# Mutating a nanobody against a bacterial HPr protein

The surface this nanobody covers on its target, a bacterial HPr family phosphocarrier protein, is mostly helix and adjoining loops, with nonpolar side chains lying beside acidic ones. All structures and outcomes here are computed, not measured.

Target: MKRAEVECVISNELGLHLRAAAALVKIAEGFTSEVTLYRDGMSANGKSIIALVTLAAAKGMRLRIVAEGSDADEAVSALGVLVSDGFGEST

Starting nanobody: QVQLAESGGGLVQPGGSLRLSCSASGGSGRIIYAGWYRQAPGKQRELVASINFRRDDKTNYADSVKGRFTISRDNVEKRVYLEMNNLKPEDTAVYYCNALIRIGLYWGQGTQVTVSS

Backbone model:
């Protein structure tokens, strides 16, 4: 089973709030891999909006996105683009 | 609104070849990467091949198709291809393309590939 990860920094003003979490889940659900996000010592299921919002990731914080599965490389690549773009929101 | 459309599926004998095409229309932005997935009845959708446009067209293939399938893209148009050679009955499935365009991940409706004598 493949494993991949990427680190990125939150750049949008509101961070990983409800709308950003929904956008992340919509992308993550397109992949068959399991997806987990880490912020310091906290983790969240990347396919759960509630878990992601609870992570309380704010602007300037580092996230580590880990995927495990046959499309793990593709998943972290797509999610890394989303986070680096600020979830389509103004920074 | 971005829309993806697959074409090129059909019925082919074992050992035959098919070329699938995935066209993106609508919206603005270039494809960042694209992939082909397949789903056989009663099985989970699985990755077949992917191509990362931002990483010098780096490709990835499922072990079951390595050496037989080739993913590629059109340099000018928003189009991605899957060339399938030496097809086997086990390759029978609905094939879906997806593509990341800007921050959106889009899927086509699928095209049936059937490999049977």
């Amino acid at each position: 089973m493949k494993r991949a990860e990427v680190e990125c920094v939150i750049s949008n003003e509101l961070g990983l709030h409800l709308r950003a979490a929904a956008a992340l889940v919509k992308i993550a659900e397109g992949f068959t891999s399991e997806v987990t996000l880490y912020r310091d010592g906290m983790s969240a299921n990347g396919k759960s909006i509630i878990a992601l919002v609870t992570l309380a990731a704010a602007k300037g914080m580092r996230l580590r996105i880990v995927a495990e599965g046959s499309d793990a490389d593709e998943a972290v690549s797509a999610l890394g683009v989303l986070v680096s773009d600020g979830f389509g929101e103004s920074t | 609104q971005v829309q993806l459309a697959e074409s090129g599926g059909g019925l082919v004998q074992p050992g035959g070849s098919l070329r699938l095409s995935c066209s993106a229309s609508g919206g603005s932005g270039r494809i960042i990467y694209a992939g082909w997935y397949r789903q056989a009845p009663g099985k989970q959708r699985e990755l077949v091949a992917s191509i990362n446009f931002r990483r010098d067209d780096k490709t990835n293939y499922a072990d079951s198709v390595k050496g037989r399938f080739t993913i590629s893209r059109d340099n000018v148009e928003k189009r991605v291809y899957l060339e399938m050679n030496n097809l086997k009955p086990e390759d029978t499935a609905v094939y879906y393309c997806n593509a990341l365009i800007r921050i959106g991940l889009y899927w086509g409706q699928g095209t049936q590939v059937t490999v049977s004598s």

Numbering runs sequentially along each chain. Every mutation is in the binder, and each design is compared with the baseline, the best design so far.

## L105->M

Binder L105, in CDR3, rests against target F31. Is L105->M expected to increase affinity?

Prediction: No, a large decrease is expected. No reliable bound arrangement emerges. Methionine is also nonpolar, but its flexible, unbranched chain may fit less snugly.

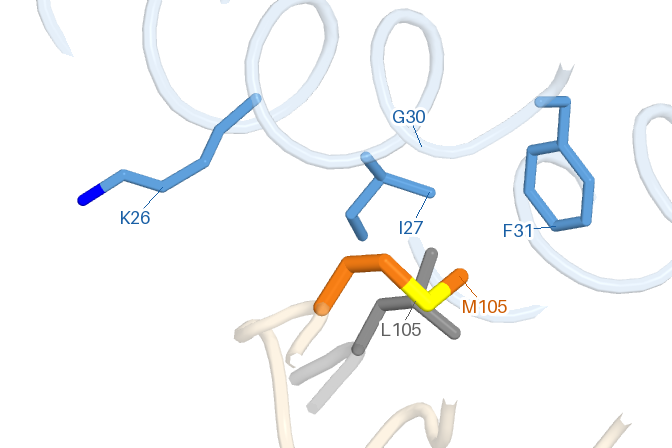
L105->M near target K26, I27, G30 and F31, with the old side chain gray, the new one orange and target residues blue. The close-ups each come from a single predicted structure, whose polar contacts are dashed; a bond that most other predictions lack is treated as absent in the text.

## I103->V

Binder I103, also in CDR3, lies against target L82 and D85. Compared with the baseline, does I103->V improve binding?

Prediction: No, modelled binding declines. Valine keeps both neighbors and adds target G88, but with one carbon fewer it probably covers them less fully.

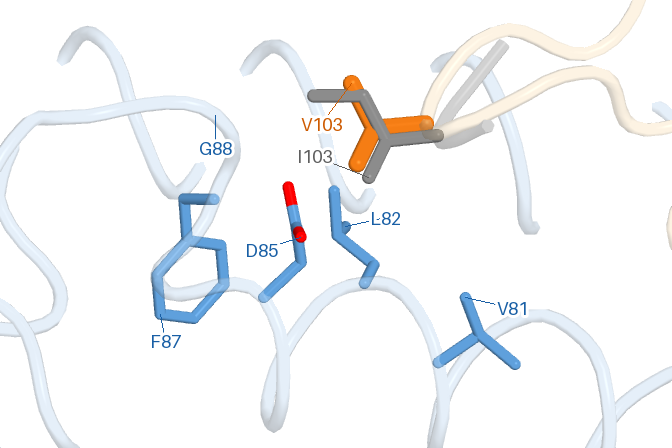
I103->V near target V81, L82, D85, F87 and G88.

## S50->R

Binder S50, in CDR2, sits against target E74 and hydrogen-bonds to it. Does S50->R give better affinity than the baseline has?

Prediction: No, much poorer predicted affinity. The model cannot place the binder with confidence. Arginine complements glutamate in charge, but probably needs more room than this site offers.

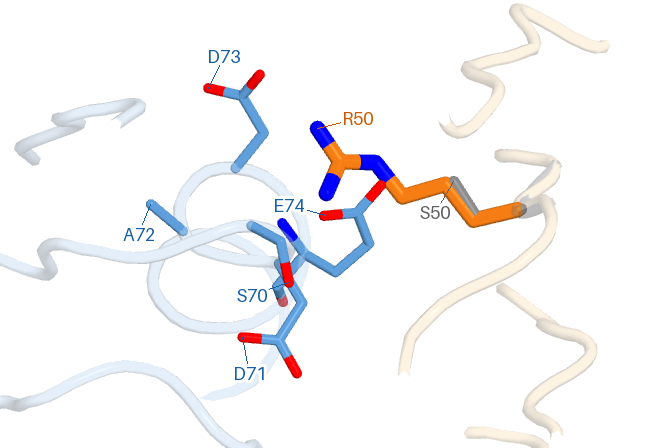
S50->R, laid onto the earlier design's pose, near target S70, D71, A72, D73 and E74.

## Y33->T

Binder Y33, in CDR1, leans on target F31 and E74. Should Y33->T go into affinity maturation?

Prediction: Yes, it seems to boost computed binding greatly, and it becomes the baseline. Threonine only grazes target S77, while binder R45 gains a hydrogen bond to the backbone of target G30. Removing the bulky ring may let the surrounding surfaces settle together.

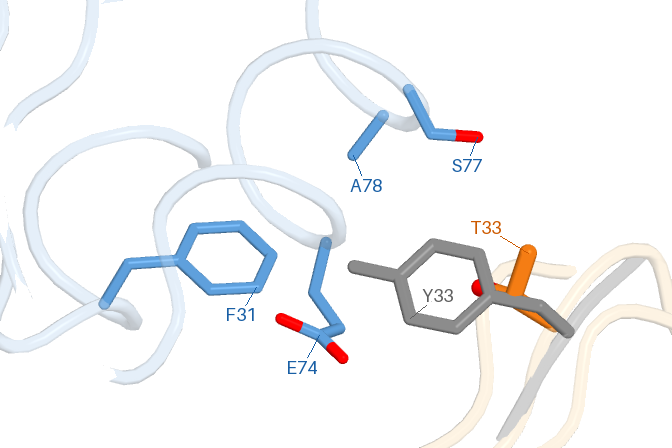
Y33->T near target F31, E74, S77 and A78.

## L105->I

In this baseline, binder L105 touches target I27 as well as F31. Is L105->I expected to raise affinity?

Prediction: No, a steep drop is expected. Isoleucine meets the same two residues, so the contacts do not explain the loss. Branching nearer the backbone may give a poorer fit.

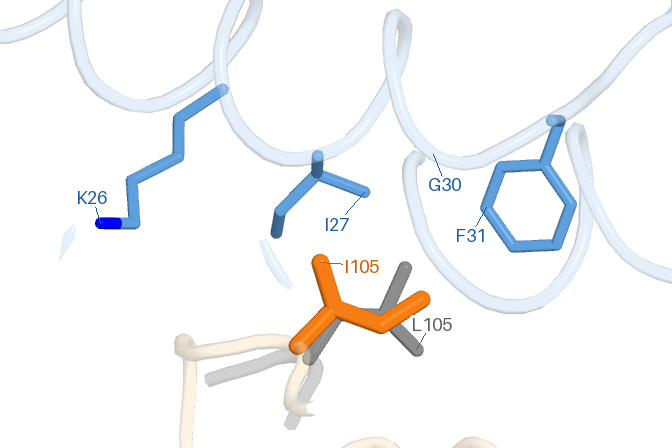
L105->I near target K26, I27, G30 and F31.

## S50->T

Binder S50 still nestles against target E74 and hydrogen-bonds to it. Does the S50->T design bind better than the baseline?

Prediction: No, modelled binding weakens. Threonine keeps both interactions. Binder L47 gains contact with target S70, but binder L100 loses target V81, suggesting that even one extra methyl group shifts the interface.

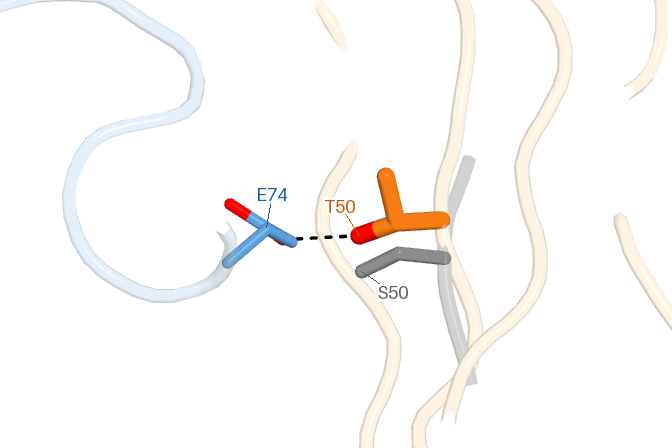
S50->T near target E74.

## T33->N

Binder T33 makes only glancing contact with target S77. Does T33->N give better affinity than the baseline has?

Prediction: No, predicted affinity is about equal, so threonine stays. Asparagine hydrogen-bonds to target S77, but that bond may only repay the cost of shedding water.

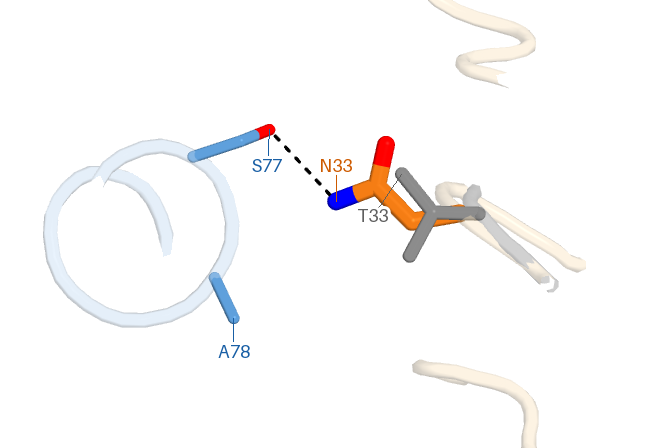
T33->N near target S77 and A78.

## T33->I

Binder T33 again starts at the edge of target S77. Should T33->I go into affinity maturation?

Prediction: Yes, it seems to strengthen computed binding, and it becomes the baseline. Isoleucine packs against target S77 and A78. It likely fills space that threonine leaves open, with a nonpolar surface suited to alanine's methyl group.

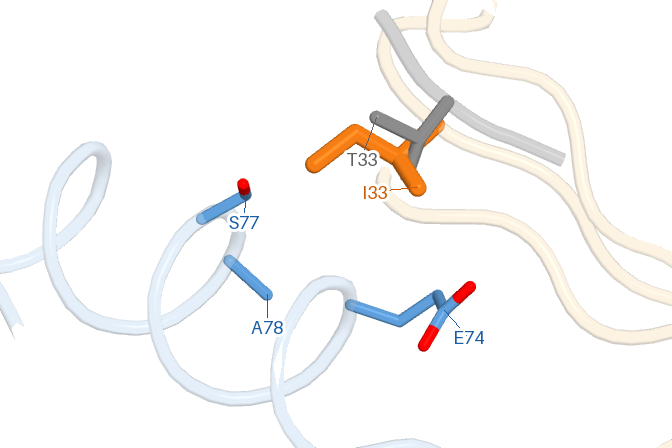
T33->I near target E74, S77 and A78.

## L105->F

Binder L105 now contacts target I27, G30 and F31. Is L105->F expected to increase affinity?

Prediction: No, a decrease is expected. The ring keeps all three neighbors. Binder N60 gains packing against target E74 and a hydrogen bond to the backbone of target S70, while binder Y37 stops packing against target D71. The larger side chain may nudge the binder into a less favorable position.

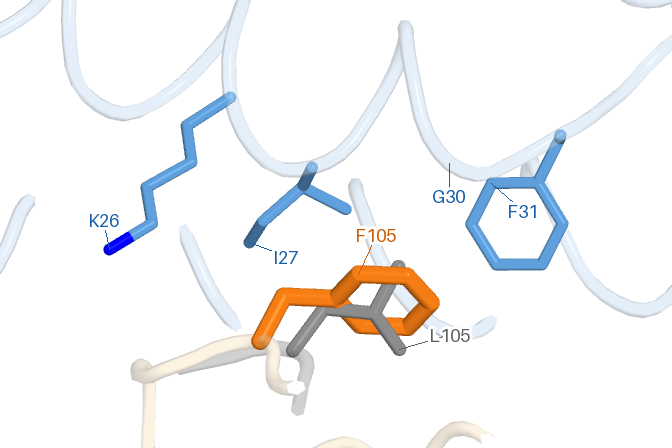
L105->F near target K26, I27, G30 and F31.

## L105->G

Binder L105 spans the patch formed by target I27, G30 and F31. Does L105->G improve binding over the baseline?

Prediction: No, modelled binding falls sharply. No dependable complex emerges. Glycine has no side chain to cover this patch and may also loosen CDR3.

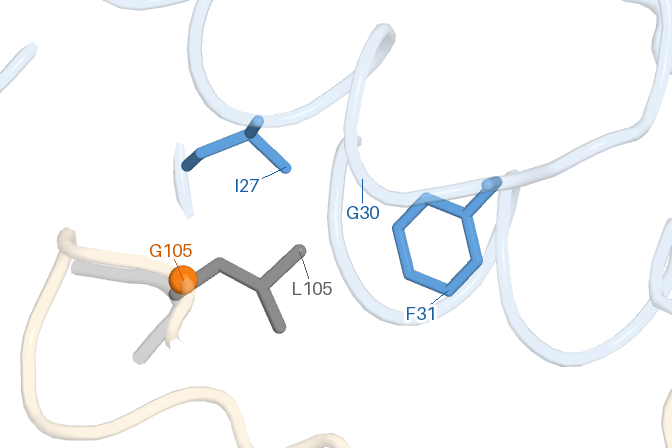
L105->G near target I27, G30 and F31.

## N52->G

Binder N52, in CDR2, hydrogen-bonds to target S77 in the starting design but only brushes it in the baseline. Does N52->G give better affinity?

Prediction: No, far poorer predicted affinity. Glycine makes no lasting target contact, and binder I33 slips from target S77 and A78 toward E74. Asparagine may help hold its neighbor in place.

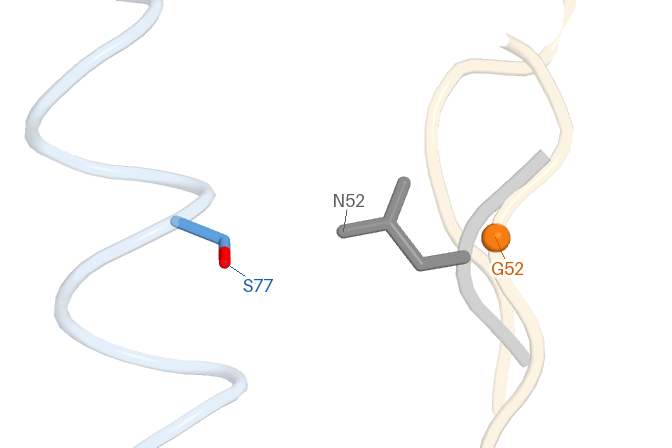
N52->G near target S77.

## I32->N

Binder I32, in CDR1, rests on target V81. Should I32->N go into affinity maturation?

Prediction: It is optional, since computed binding seems unaffected, and the baseline keeps isoleucine. Asparagine hardly reaches V81. However, binder R54 now packs there, binder N52 hydrogen-bonds to target S77, and binder R102 forms a salt bridge with target D85. These gains plausibly offset the loss.

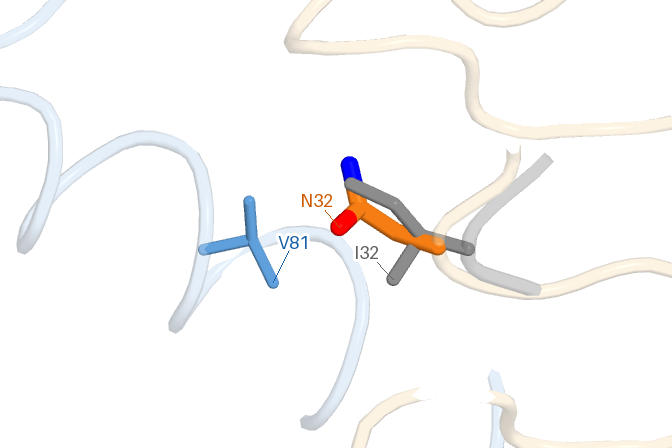
I32->N near target V81.

## I103->R

Binder I103 sits beside nonpolar L82 and acidic D85 on the target. Is I103->R expected to increase affinity?

Prediction: No, essentially no change is expected, so isoleucine stays. Arginine keeps both contacts, reaches target F87 and G88, and forms a salt bridge with D85. Its long stem probably stands in for isoleucine, while lost flexibility and hydration may cancel the benefit of pairing charges.

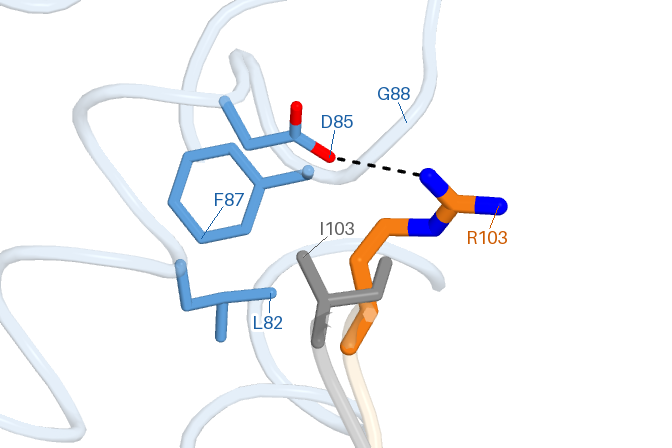
I103->R near target L82, D85, F87 and G88.

## I33->F

Binder I33 lies against target S77 and A78. Compared with the baseline, does I33->F improve binding?

Prediction: No, modelled binding declines. Phenylalanine keeps both contacts and reaches target F31, as tyrosine does in the starting design. An aromatic ring appears too bulky here, despite touching more of the target.

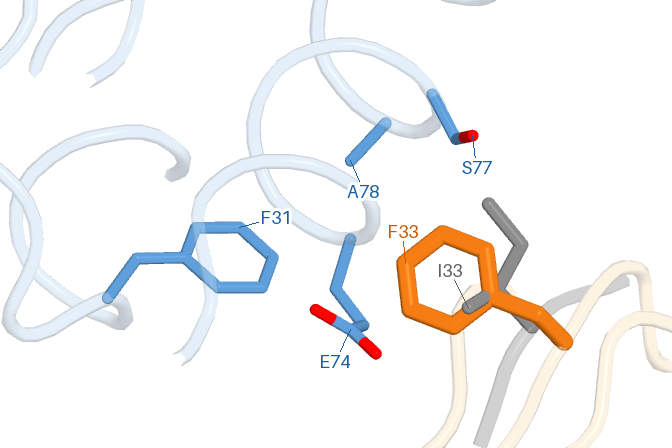
I33->F near target F31, E74, S77 and A78.

## I103->T

Binder I103 covers target L82 and D85. Does I103->T give better affinity than the baseline has?

Prediction: No, poorer predicted affinity. Threonine touches the same pair. Like valine, it is smaller than isoleucine and probably covers them less well, and its hydroxyl is a poor partner for leucine.

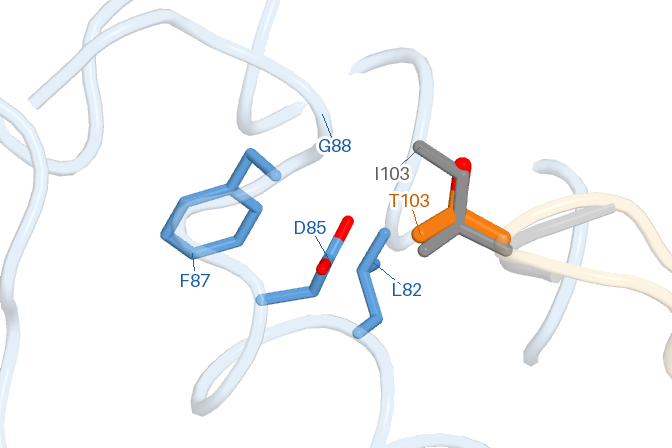
I103->T near target L82, D85, F87 and G88.

## N52->S

Binder N52 lightly touches target S77. Should N52->S go into affinity maturation?

Prediction: No, it seems to undermine computed binding severely. Serine has no persistent target contact, and binder I33 loses target A78. Both shorter replacements disturb I33, which suggests that asparagine has a supporting role that a small polar group cannot fill.

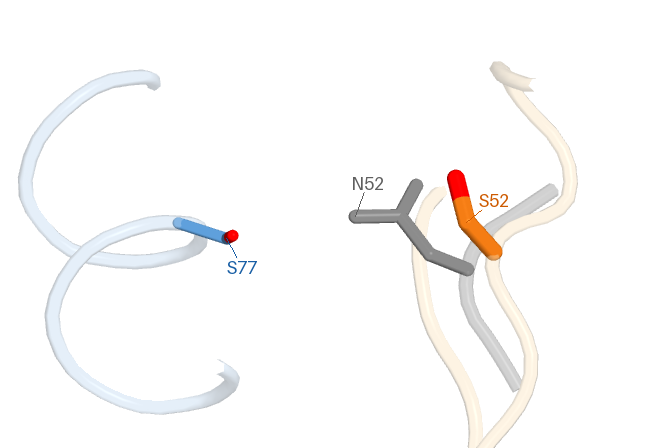
N52->S near target S77.

## L100->W

Binder L100, in CDR3, packs against target A78 and V81. Is L100->W expected to increase affinity?

Prediction: No, a large decrease is expected. The binder's position becomes uncertain. Tryptophan's double ring is probably too large for the space against this helix.

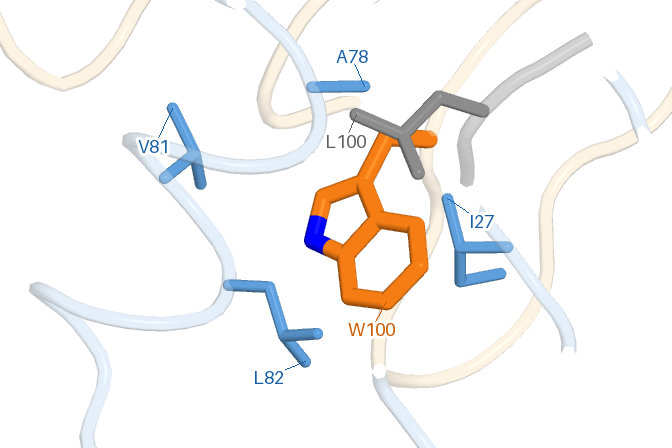
L100->W near target I27, A78, V81 and L82.

## What this target wants from a binder

The best design differs from the start only by Y33->I, reached through threonine. It is predicted to bind far better than the start, with a confidently modelled interface.

Final nanobody: QVQLAESGGGLVQPGGSLRLSCSASGGSGRIIIAGWYRQAPGKQRELVASINFRRDDKTNYADSVKGRFTISRDNVEKRVYLEMNNLKPEDTAVYYCNALIRIGLYWGQGTQVTVSS

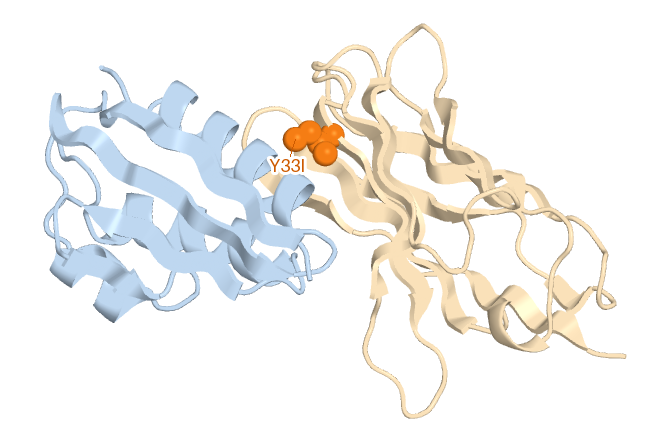
The whole final complex, with the target pale blue, the binder pale orange and the side chain that differs from the start as orange spheres.

The predictions favor medium-sized aliphatic side chains on the binder: I33 against target S77 and A78, L100 against target A78 and V81, and L105 against target I27, G30 and F31. Binder position 103, over target L82 and D85, does best with isoleucine or the longer arginine. Binder position 32, near target V81, accepts isoleucine or asparagine.

Among the binder's polar residues, the predictions favor a small serine at 50 to hydrogen-bond with target E74, and asparagine at 52, apparently to support I33. The framework contributes too, though it is untested by mutation: binder Y37 and L47 meet target D71, binder N60 hydrogen-bonds to target K2 and E74, and binder W107 rests on target G30.

In the binder, the predictions argue against aromatic rings at 33, 100 and 105, larger residues at 50, and shorter ones at 52 and 103. At 105, even methionine and isoleucine are poor substitutes for leucine. On this surface, a well-fitting shape appears to matter more than an added hydrogen bond or salt bridge.